The target was NAD(+)--protein-arginine ADP-ribosyltransferase from Pseudomonadota: MTLDKFRIIAQQKCWGSYATSLLHDAGAVSEVRDSFGTYWIEAGHVMREQIADDQLLVRLLRRILCPYTGTSMELYRGENRSRWQNHSIGLAWTSSIETARMFGGGLNAVQSGGVLLKASFKPETIISGPNDHSKYLGEDQYTIDPFFLSDLSVVEFFPPTR

The starting design was a 63-residue minibinder: MNLIERIREILKKMAAEAGFDEKEYEKALFRLYASMDNAGYDDDSTDEELEEFIEIGIKAIKK

Modelled complex:
Amino acid sequence: MTLDKFRIIAQQKCWGSYATSLLHDAGAVSEVRDSFGTYWIEAGHVMREQIADDQLLVRLLRRILCPYTGTSMELYRGENRSRWQNHSIGLAWTSSIETARMFGGGLNAVQSGGVLLKASFKPETIISGPNDHSKYLGEDQYTIDPFFLSDLSVVEFFPPTR
Amino acid sequence: MNLIERIREILKKMAAEAGFDEKEYEKALFRLYASMDNAGYDDDSTDEELEEFIEIGIKAIKK
């Protein structure tokens, strides 16, 4: 139902206008909050691409996702090397270096190869922590605020997987 | 079917062949969704290309 609506919005390339309408309608936010979290995990890159405005995206995510209330963390991301070079680093980071290494050396290393990234995040720079499903799976996925990416380190480079 | 649905259906078959339990299947699906845009896949990708991508995710779990 609500997930199907989000997929239709993505097919129509309308997440930009939809995000704006959500930010102006607290009732609509309340109705979709649970399904939004699931969709963000499934297709957050599509949302970010169509919104094409990280300020708007961050406002939306902070409004809808469960806010992070923990401590400072060291987080990792296995990123596609081309995305890292083009300053288009994704927002899903993990506390598990082994999980991040799998992405950087495997799933995210298609074509241009990959990179294992490490950074320190203060609590206010983490939008949301892992939901129960992410914890159950051991993926431990955090959503970070891209405007506070600083002092990031490259731990390792990986060759293309294909 | 759209790309998200195609990945789910192909993984369902390949994970069953690999002997995945439900948790292993859900973990693989989670990881594949988290990566599919970075890999440059779209609605024009062939099933063979998607199977190569999915195999990486399966091997990361079952080694």
């Amino acid at each position: 139902m609500t997930l199907d609506k989000f997929r239709i919005i993505a097919q129509q390339k309308c997440w930009g206008s939809y995000a704006t309408s959500l930010l102006h309608d607290a009732g609509a936010v309340s109705e979709v909050r649970d399904s939004f979290g699931t969709y963000w995990i499934e297709a957050g890159h599509v949302m970010r691409e169509q919104i094409a405005d990280d300020q708007l995206l961050v406002r939306l995510l902070r409004r809808i996702l469960c806010p992070y209330t923990g401590t400072s963390m060291e987080l990792y991301r296995g990123e596609n090397r081309s995305r890292w070079q083009n300053h288009s680093i994704g927002l899903a980071w993990t506390s598990s270096i082994e999980t991040a290494r799998m992405f950087g050396g495997g799933l995210n290393a298609v074509q241009s190869g990959g990179v294992l990234l490490k950074a320190s995040f203060k609590p206010e720079t983490i939008i949301s922590g892992p939901n129960d499903h992410s914890k159950y799976l051991g993926e431990d996925q955090y959503t970070i605020d891209p405007f506070f990416l600083s002092d990031l380190s490259v731990v390792e480079f990986f060759p293309p997987t294909r | 079917m759209n790309l998200i649905e195609r990945i789910r259906e192909i993984l369902k078959k390949m994970a069953a062949e690999a002997g995945f339990d439900e948790k292993e299947y859900e973990k693989a699906l989670f990881r594949l969704y988290a990566s599919m845009d970075n890999a440059g896949y779209d609605d024009d990708s062939t099933d063979e290309e998607l199977e190569e991508f999915i195999e990486i995710g399966i091997k990361a779990i079952k080694k």

The binder's second helix lay along the site. Its Phe30 sat in a pocket formed by target Ile41, Ser134, Leu137, Glu139 and Gln141, while its Lys27 and Arg31 made salt bridges with that glutamate. The far end of the helix approached a charged patch of target Arg77, Glu79 and Arg83. The third helix rested on a hydrophobic surface around target Met102 and Leu107.

All structures and binding changes here were computed by prediction, not measured. Each design was built on the best one so far, the incumbent, and compared with it. Mutations, always in the binder, came in pairs, so any account of a single one is an inference.

F30L with I56N yielded a binder predicted to grip the target less firmly than the starting design. In the pocket, leucine kept target Leu137 and Glu139 but no longer reached Ile41, Ser134 or Gln141. On the third helix, polar Asn56 only grazed target Leu107, where isoleucine had covered both it and Gly106. Either loss of packing could have been responsible.

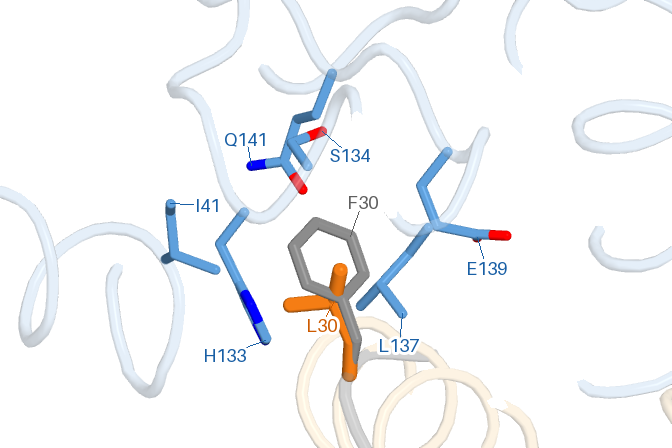
F30L is shown among target Ile41, Ser134, Leu137, Glu139 and Gln141, with the old side chain gray, the new one orange and the target's residues blue. Each close-up shows one of several predicted models, with close polar atoms joined by dashes; the text counts only contacts that most of the models share.

There was reason to expect that N38S with F53H made binding stronger, and this design became the incumbent. Late in the second helix, Asn38 had hydrogen-bonded to target Glu79, Arg83 and Asn108; the smaller serine simply lay against Asn80 and Asn108. Binder His53 kept phenylalanine's contact with target Leu107. Binder Asp37 now settled against target Arg83, so the extra room may have been worth more than the lost hydrogen bonds.

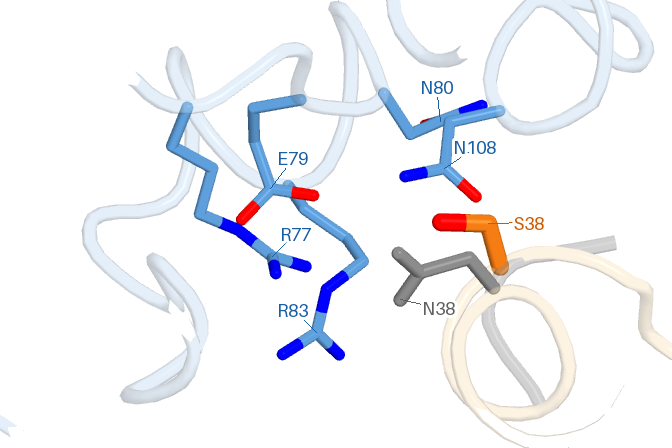
N38S is shown beside target Glu79, Asn80, Arg83 and Asn108.

Incorporating F30H and R31N was predicted to reduce affinity, so neither was kept. Binder His30 hydrogen-bonded to target Gln141 but lost Ile41 and Ser134. Its neighbor Asn31 still touched target Met102 and Phe103, but a short, neutral amide could not replace arginine's salt bridge with Glu139.

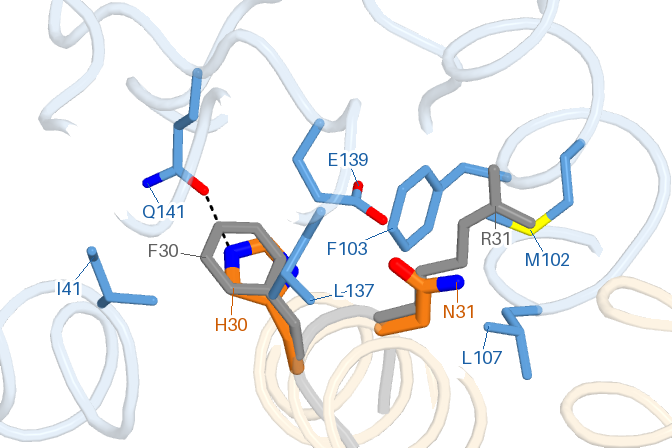
F30H and R31N are shown with target Ile41, Met102, Phe103, Glu139 and Gln141.

In silico, affinity with D37L and H53Y fell far below the incumbent's. Binder Asp37 had formed salt bridges with target Arg77 and Arg83, which leucine cannot do, and His53 had rested on target Leu107. The variant could not be placed reliably on the target, so lost charge pairing was a plausible cause with no new contacts to confirm it.

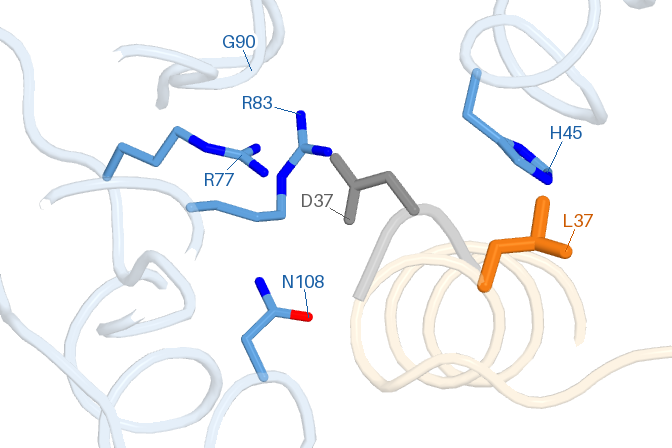
D37L, laid onto the earlier design's pose, is shown near target His45, Arg77 and Arg83.

The complex bearing L32Y and I56A was likely much looser than the incumbent's, by prediction. Second-helix Leu32 had only brushed target Leu107, and tyrosine found no lasting partner. Alanine at binder position 56 gave up isoleucine's packing against target Gly106, Leu107 and Thr161. Together with I56N, this suggested that the surface favored a substantial hydrophobic side chain.

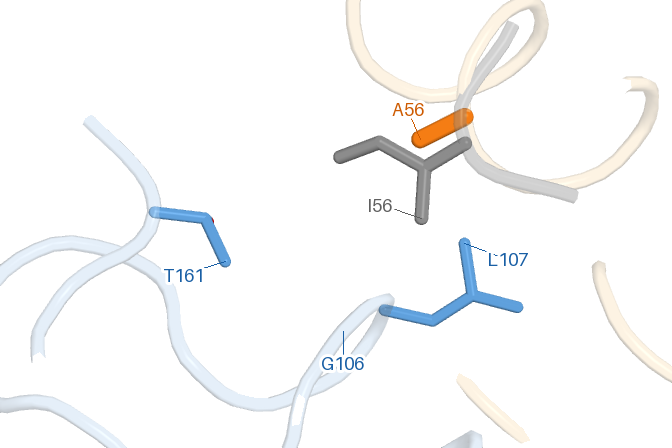
I56A is shown against target Gly106, Leu107 and Thr161.

With R8E and F30Y, the modelled complex formed about as readily, and the incumbent stayed. First-helix Arg8 had paired with target Glu42 while sitting near the like charge of Arg7; glutamate engaged neither. Binder Tyr30 preserved the ring's packing, reached target His133 and hydrogen-bonded to Ser134 and Gln141. Both mutations may have been harmless, or a gain may have offset a loss.

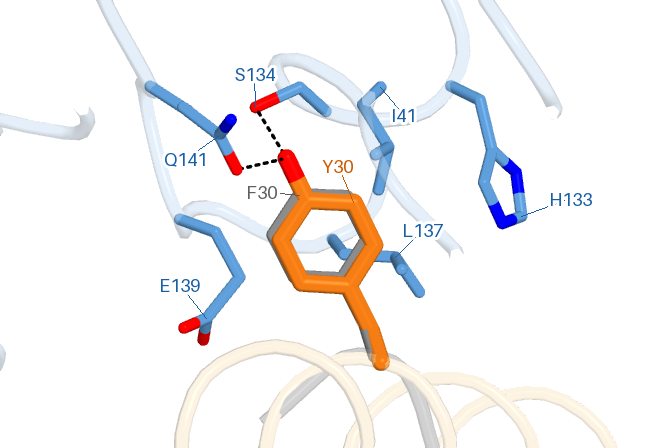
F30Y is shown among target Ile41, His133, Ser134 and Gln141.

F30H with G57A gave a binder expected to hold the target more firmly, and both mutations were carried forward. This time, with Arg31 still beside it, binder His30 kept all of phenylalanine's packing partners and added a hydrogen bond to target Ser134. On the third helix, alanine's methyl group met target Leu107, which glycine had scarcely reached; alanine also tends to stabilize helices. Binder Ile4 gained contact with target Ala43 and His45. The credit could not be divided between the mutations.

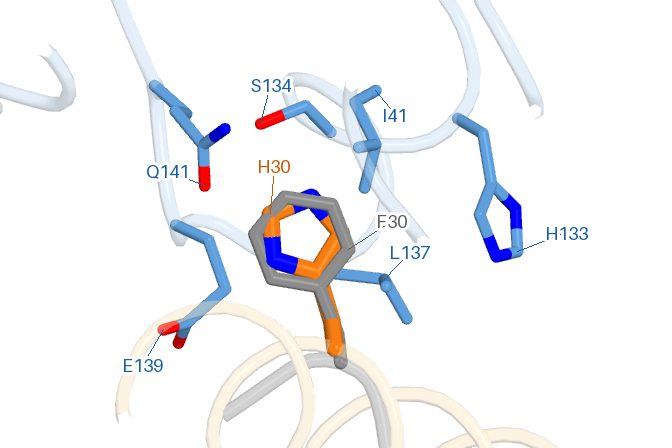
F30H is shown among target Ile41, Ser134, Leu137, Glu139 and Gln141.

D37G with A60Q was expected to make binding neither stronger nor weaker, and was not adopted. Binder Gly37 lost the salt bridges but kept a backbone hydrogen bond to target Arg83. On the third helix, Gln60 added a hydrogen bond to the backbone of target Met102, and binder Ser38 and His53 found others with target Arg77 and Arg162. The charge at position 37 thus appeared dispensable here, perhaps because these contacts compensated.

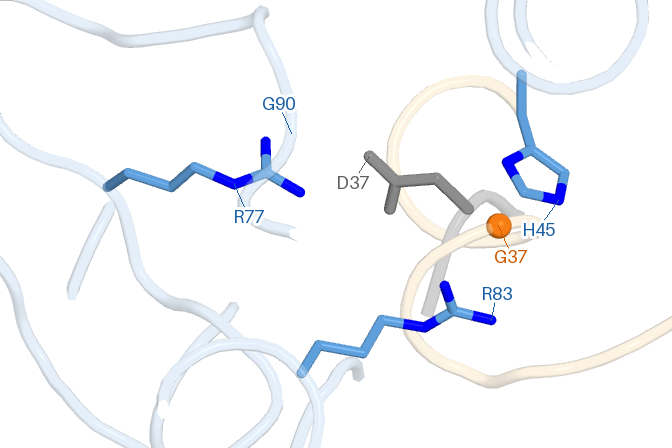
D37G is shown near target His45, Arg77 and Arg83.

Introducing I4L and D37S sharply reduced predicted affinity. First-helix Ile4 had lain against target Ala43 and His45, but no trustworthy arrangement of the new complex emerged. Since glycine had been tolerated at binder position 37, lost charge alone was an incomplete explanation, and the contacts offered no better one.

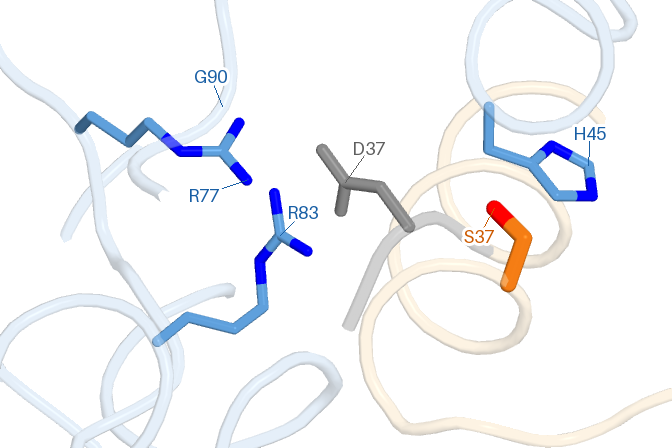
D37S, laid onto the earlier design's pose, is shown near target His45, Arg77 and Arg83.

Computed affinity with Y33F and A60Q declined steeply relative to the incumbent. Second-helix Tyr33 had touched target Ile41 and Glu42; without its hydroxyl, the ring kept only Glu42. Binder His30 also lost its hydrogen bond, and Ile4 its packing. Binder Gln60 met target Met102 just as it had in the tolerated design with D37G, which cast more suspicion on Y33F.

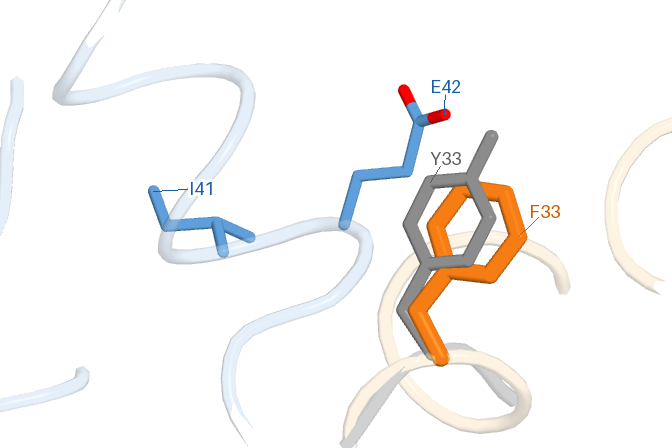
Y33F is shown beside target Ile41 and Glu42.

The modelled complex carrying I4F and R31N was likely looser than the incumbent's. Binder Phe4 kept target Ala43 and exchanged His45 for Val46, while binder Arg8 lost its salt bridge with target Glu42. Asparagine at position 31 again forfeited the pairing with target Glu139, supporting the idea that arginine's reach and charge mattered.

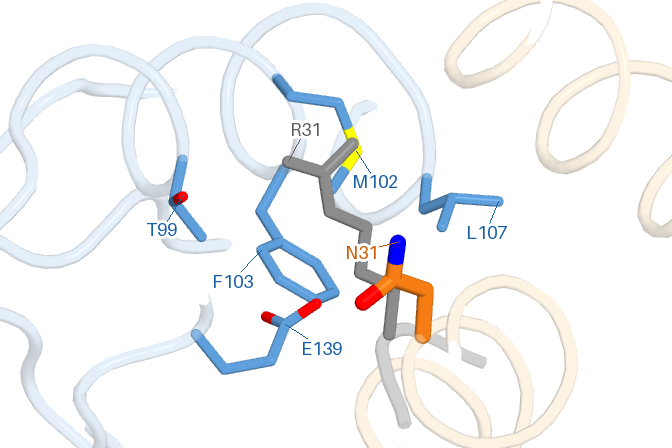
R31N is shown with target Met102, Phe103 and Glu139.

There was reason to expect weaker binding from N2D with Y33F. In the binder's opening loop, Asn2 had no settled partner and aspartate merely skimmed target Gln11. Binder Phe33 again lost target Ile41. Seeing that loss alongside a different companion mutation strengthened the case for tyrosine.

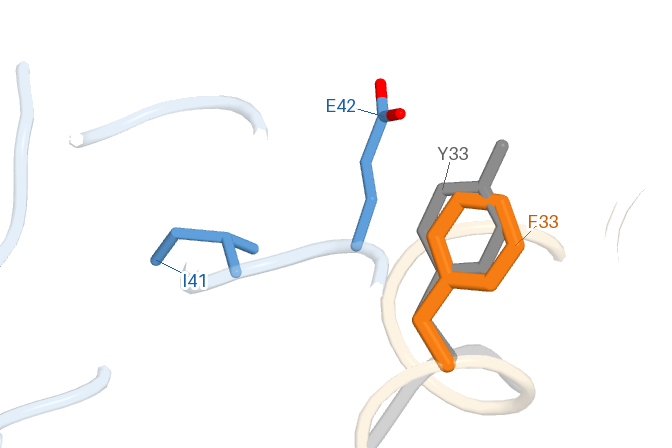
Y33F is shown next to target Ile41 and Glu42.

Incorporating R8E and A57I was predicted to reduce affinity greatly. Binder Glu8 lost the salt bridge with target Glu42, though that had been tolerated alongside F30Y. Binder Ile57 still touched target Leu107, but the distant Ile4 came away from target Ala43 and His45. A bulky, branched side chain at position 57 may have shifted how the helices sat.

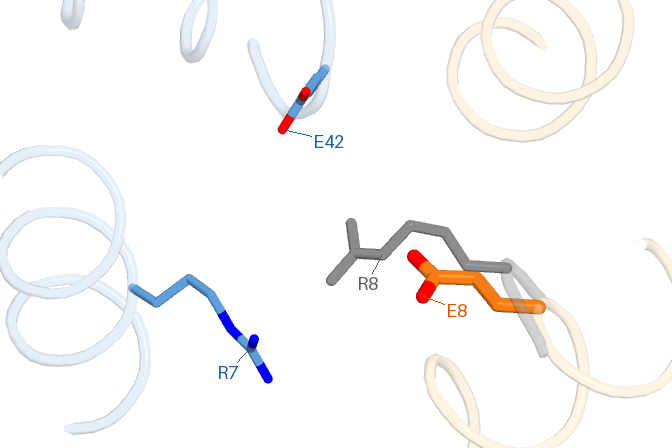
R8E is shown near target Arg7 and Glu42.

In silico, the design with R31N and A34V had far lower affinity than the incumbent. Binder Asn31 retained only target Phe103, losing Met102 and Glu139. A helical turn away, Val34 added target Ile41 to alanine's contact with Phe103, yet binder Ile4 and Arg8 lost contacts. The drop exceeded those of the earlier R31N designs, hinting that valine crowded a close-fitting spot.

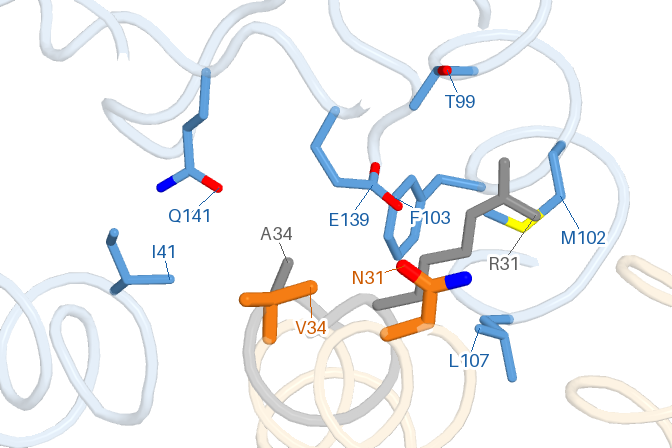
R31N and A34V are shown with target Ile41, Met102, Phe103 and Glu139.

The complex with N2D and I4F was predicted to be looser than the incumbent's. Binder position 2 remained without a stable partner, and Phe4 this time kept target His45 but lost Ala43. As in the earlier I4F design, binder Arg8 parted from target Glu42, so the larger ring may have displaced the first helix.

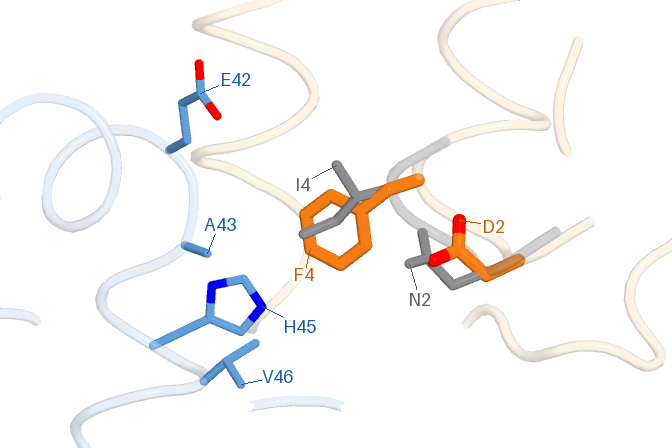
I4F and N2D are shown with target Glu42, Ala43, His45 and Val46.

With H30R and A34T, the modelled complex formed much less readily. Binder Arg30 hydrogen-bonded to target Ser134 and Gln141 but stopped packing against Glu139 and Gln141. Binder Thr34 made only glancing contacts where alanine had sat against target Phe103. The extra hydrogen bonding apparently did not make up for a poorer fit at one or both positions.

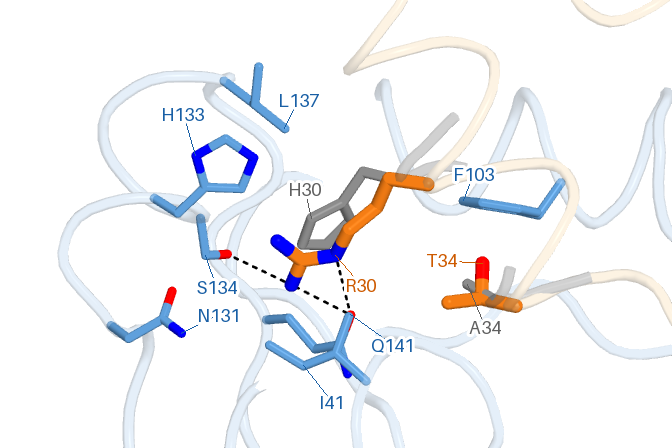
H30R and A34T are shown among target Ile41, Phe103, Ser134 and Gln141.

D37L with Y41D yielded a binder predicted to grip far less firmly than the incumbent. Tyr41, in the loop after the second helix, had packed against and hydrogen-bonded to target Arg162. Aspartate might in principle pair with that arginine, but the binder's placement was too uncertain to tell. The same uncertainty had followed D37L before, suggesting that leucine suited the charged patch poorly.

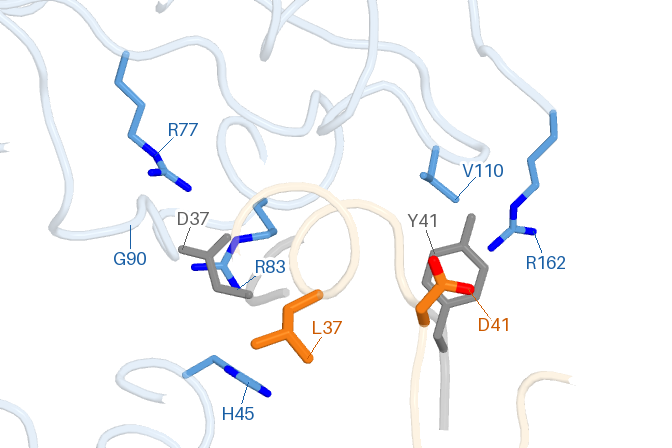
D37L and Y41D, laid onto the earlier design's pose, are shown near target Arg77, Arg83 and Arg162.

Y33L with A60T was expected to make binding much weaker. Like phenylalanine before it, binder Leu33 held target Glu42 but lost Ile41. Binder Thr60 added target Leu107 to its contact with Met102, while binder Ile4 lost its packing. The result fitted a preference for tyrosine at position 33, although threonine could have contributed.

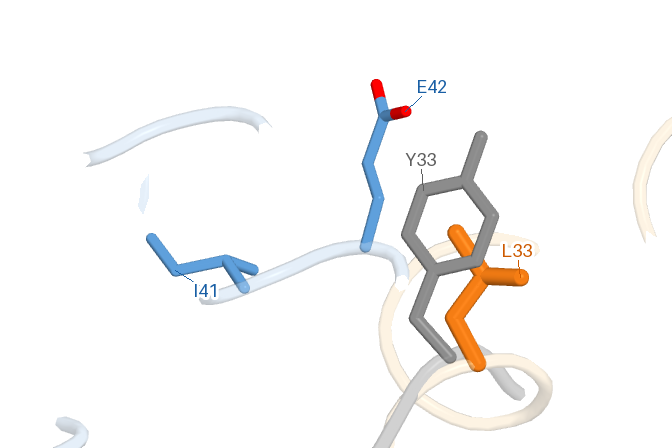
Y33L is shown beside target Ile41 and Glu42.

Introducing K23L and H30L lowered predicted affinity. Early in the second helix, Leu23 touched target Tyr136 and Leu137 just as lysine had. Binder Leu30 lost target Ile41, Gln141 and Ser134, hydrogen bond included. This echoed F30L and made an underfilled pocket the likelier cause.

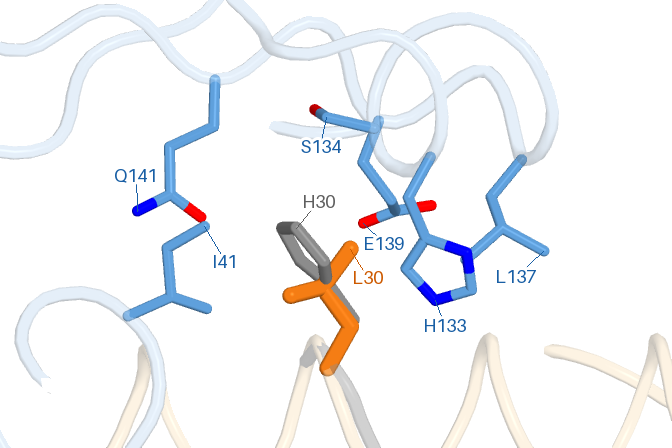
H30L is shown among target Ile41, Ser134, Leu137, Glu139 and Gln141.

The best design overall carried F30H, N38S, F53H and G57A, and was predicted to bind far better than the start, through a confidently modelled interface: MNLIERIREILKKMAAEAGFDEKEYEKALHRLYASMDSAGYDDDSTDEELEEHIEIAIKAIKK

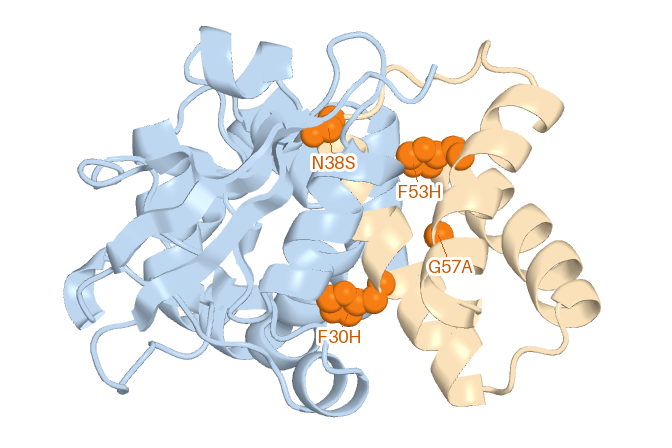
The whole final complex is shown with the target pale blue, the binder pale orange and the side chains that differ from the start as orange spheres.

The predictions favored a binder whose second helix carried the interface. At position 30 they preferred a ring spanning the pocket from target Ile41 to Glu139: histidine, bonded to target Ser134, served in the best design, and phenylalanine and tyrosine also fitted. Around it they favored binder Arg31 paired with target Glu139, Tyr33 against target Ile41 and Glu42, and a small Ala34 against target Phe103. At the charged patch they favored a small, polar Ser38 beside Asp37, which paired with target Arg77 and Arg83, although glycine could stand in for the aspartate in one design.

On the third helix, the favored arrangement gathered His53, a hydrophobic Ile56 and a compact Ala57 around target Leu107, while first-helix Ile4 covered target Ala43 and His45. With the caution that no mutation was tested alone, the predictions argued against leucine or arginine at binder position 30, asparagine at 31, replacing Tyr33, leucine or serine at 37, a small or polar residue at 56, phenylalanine at 4, and branched side chains at 34 or 57.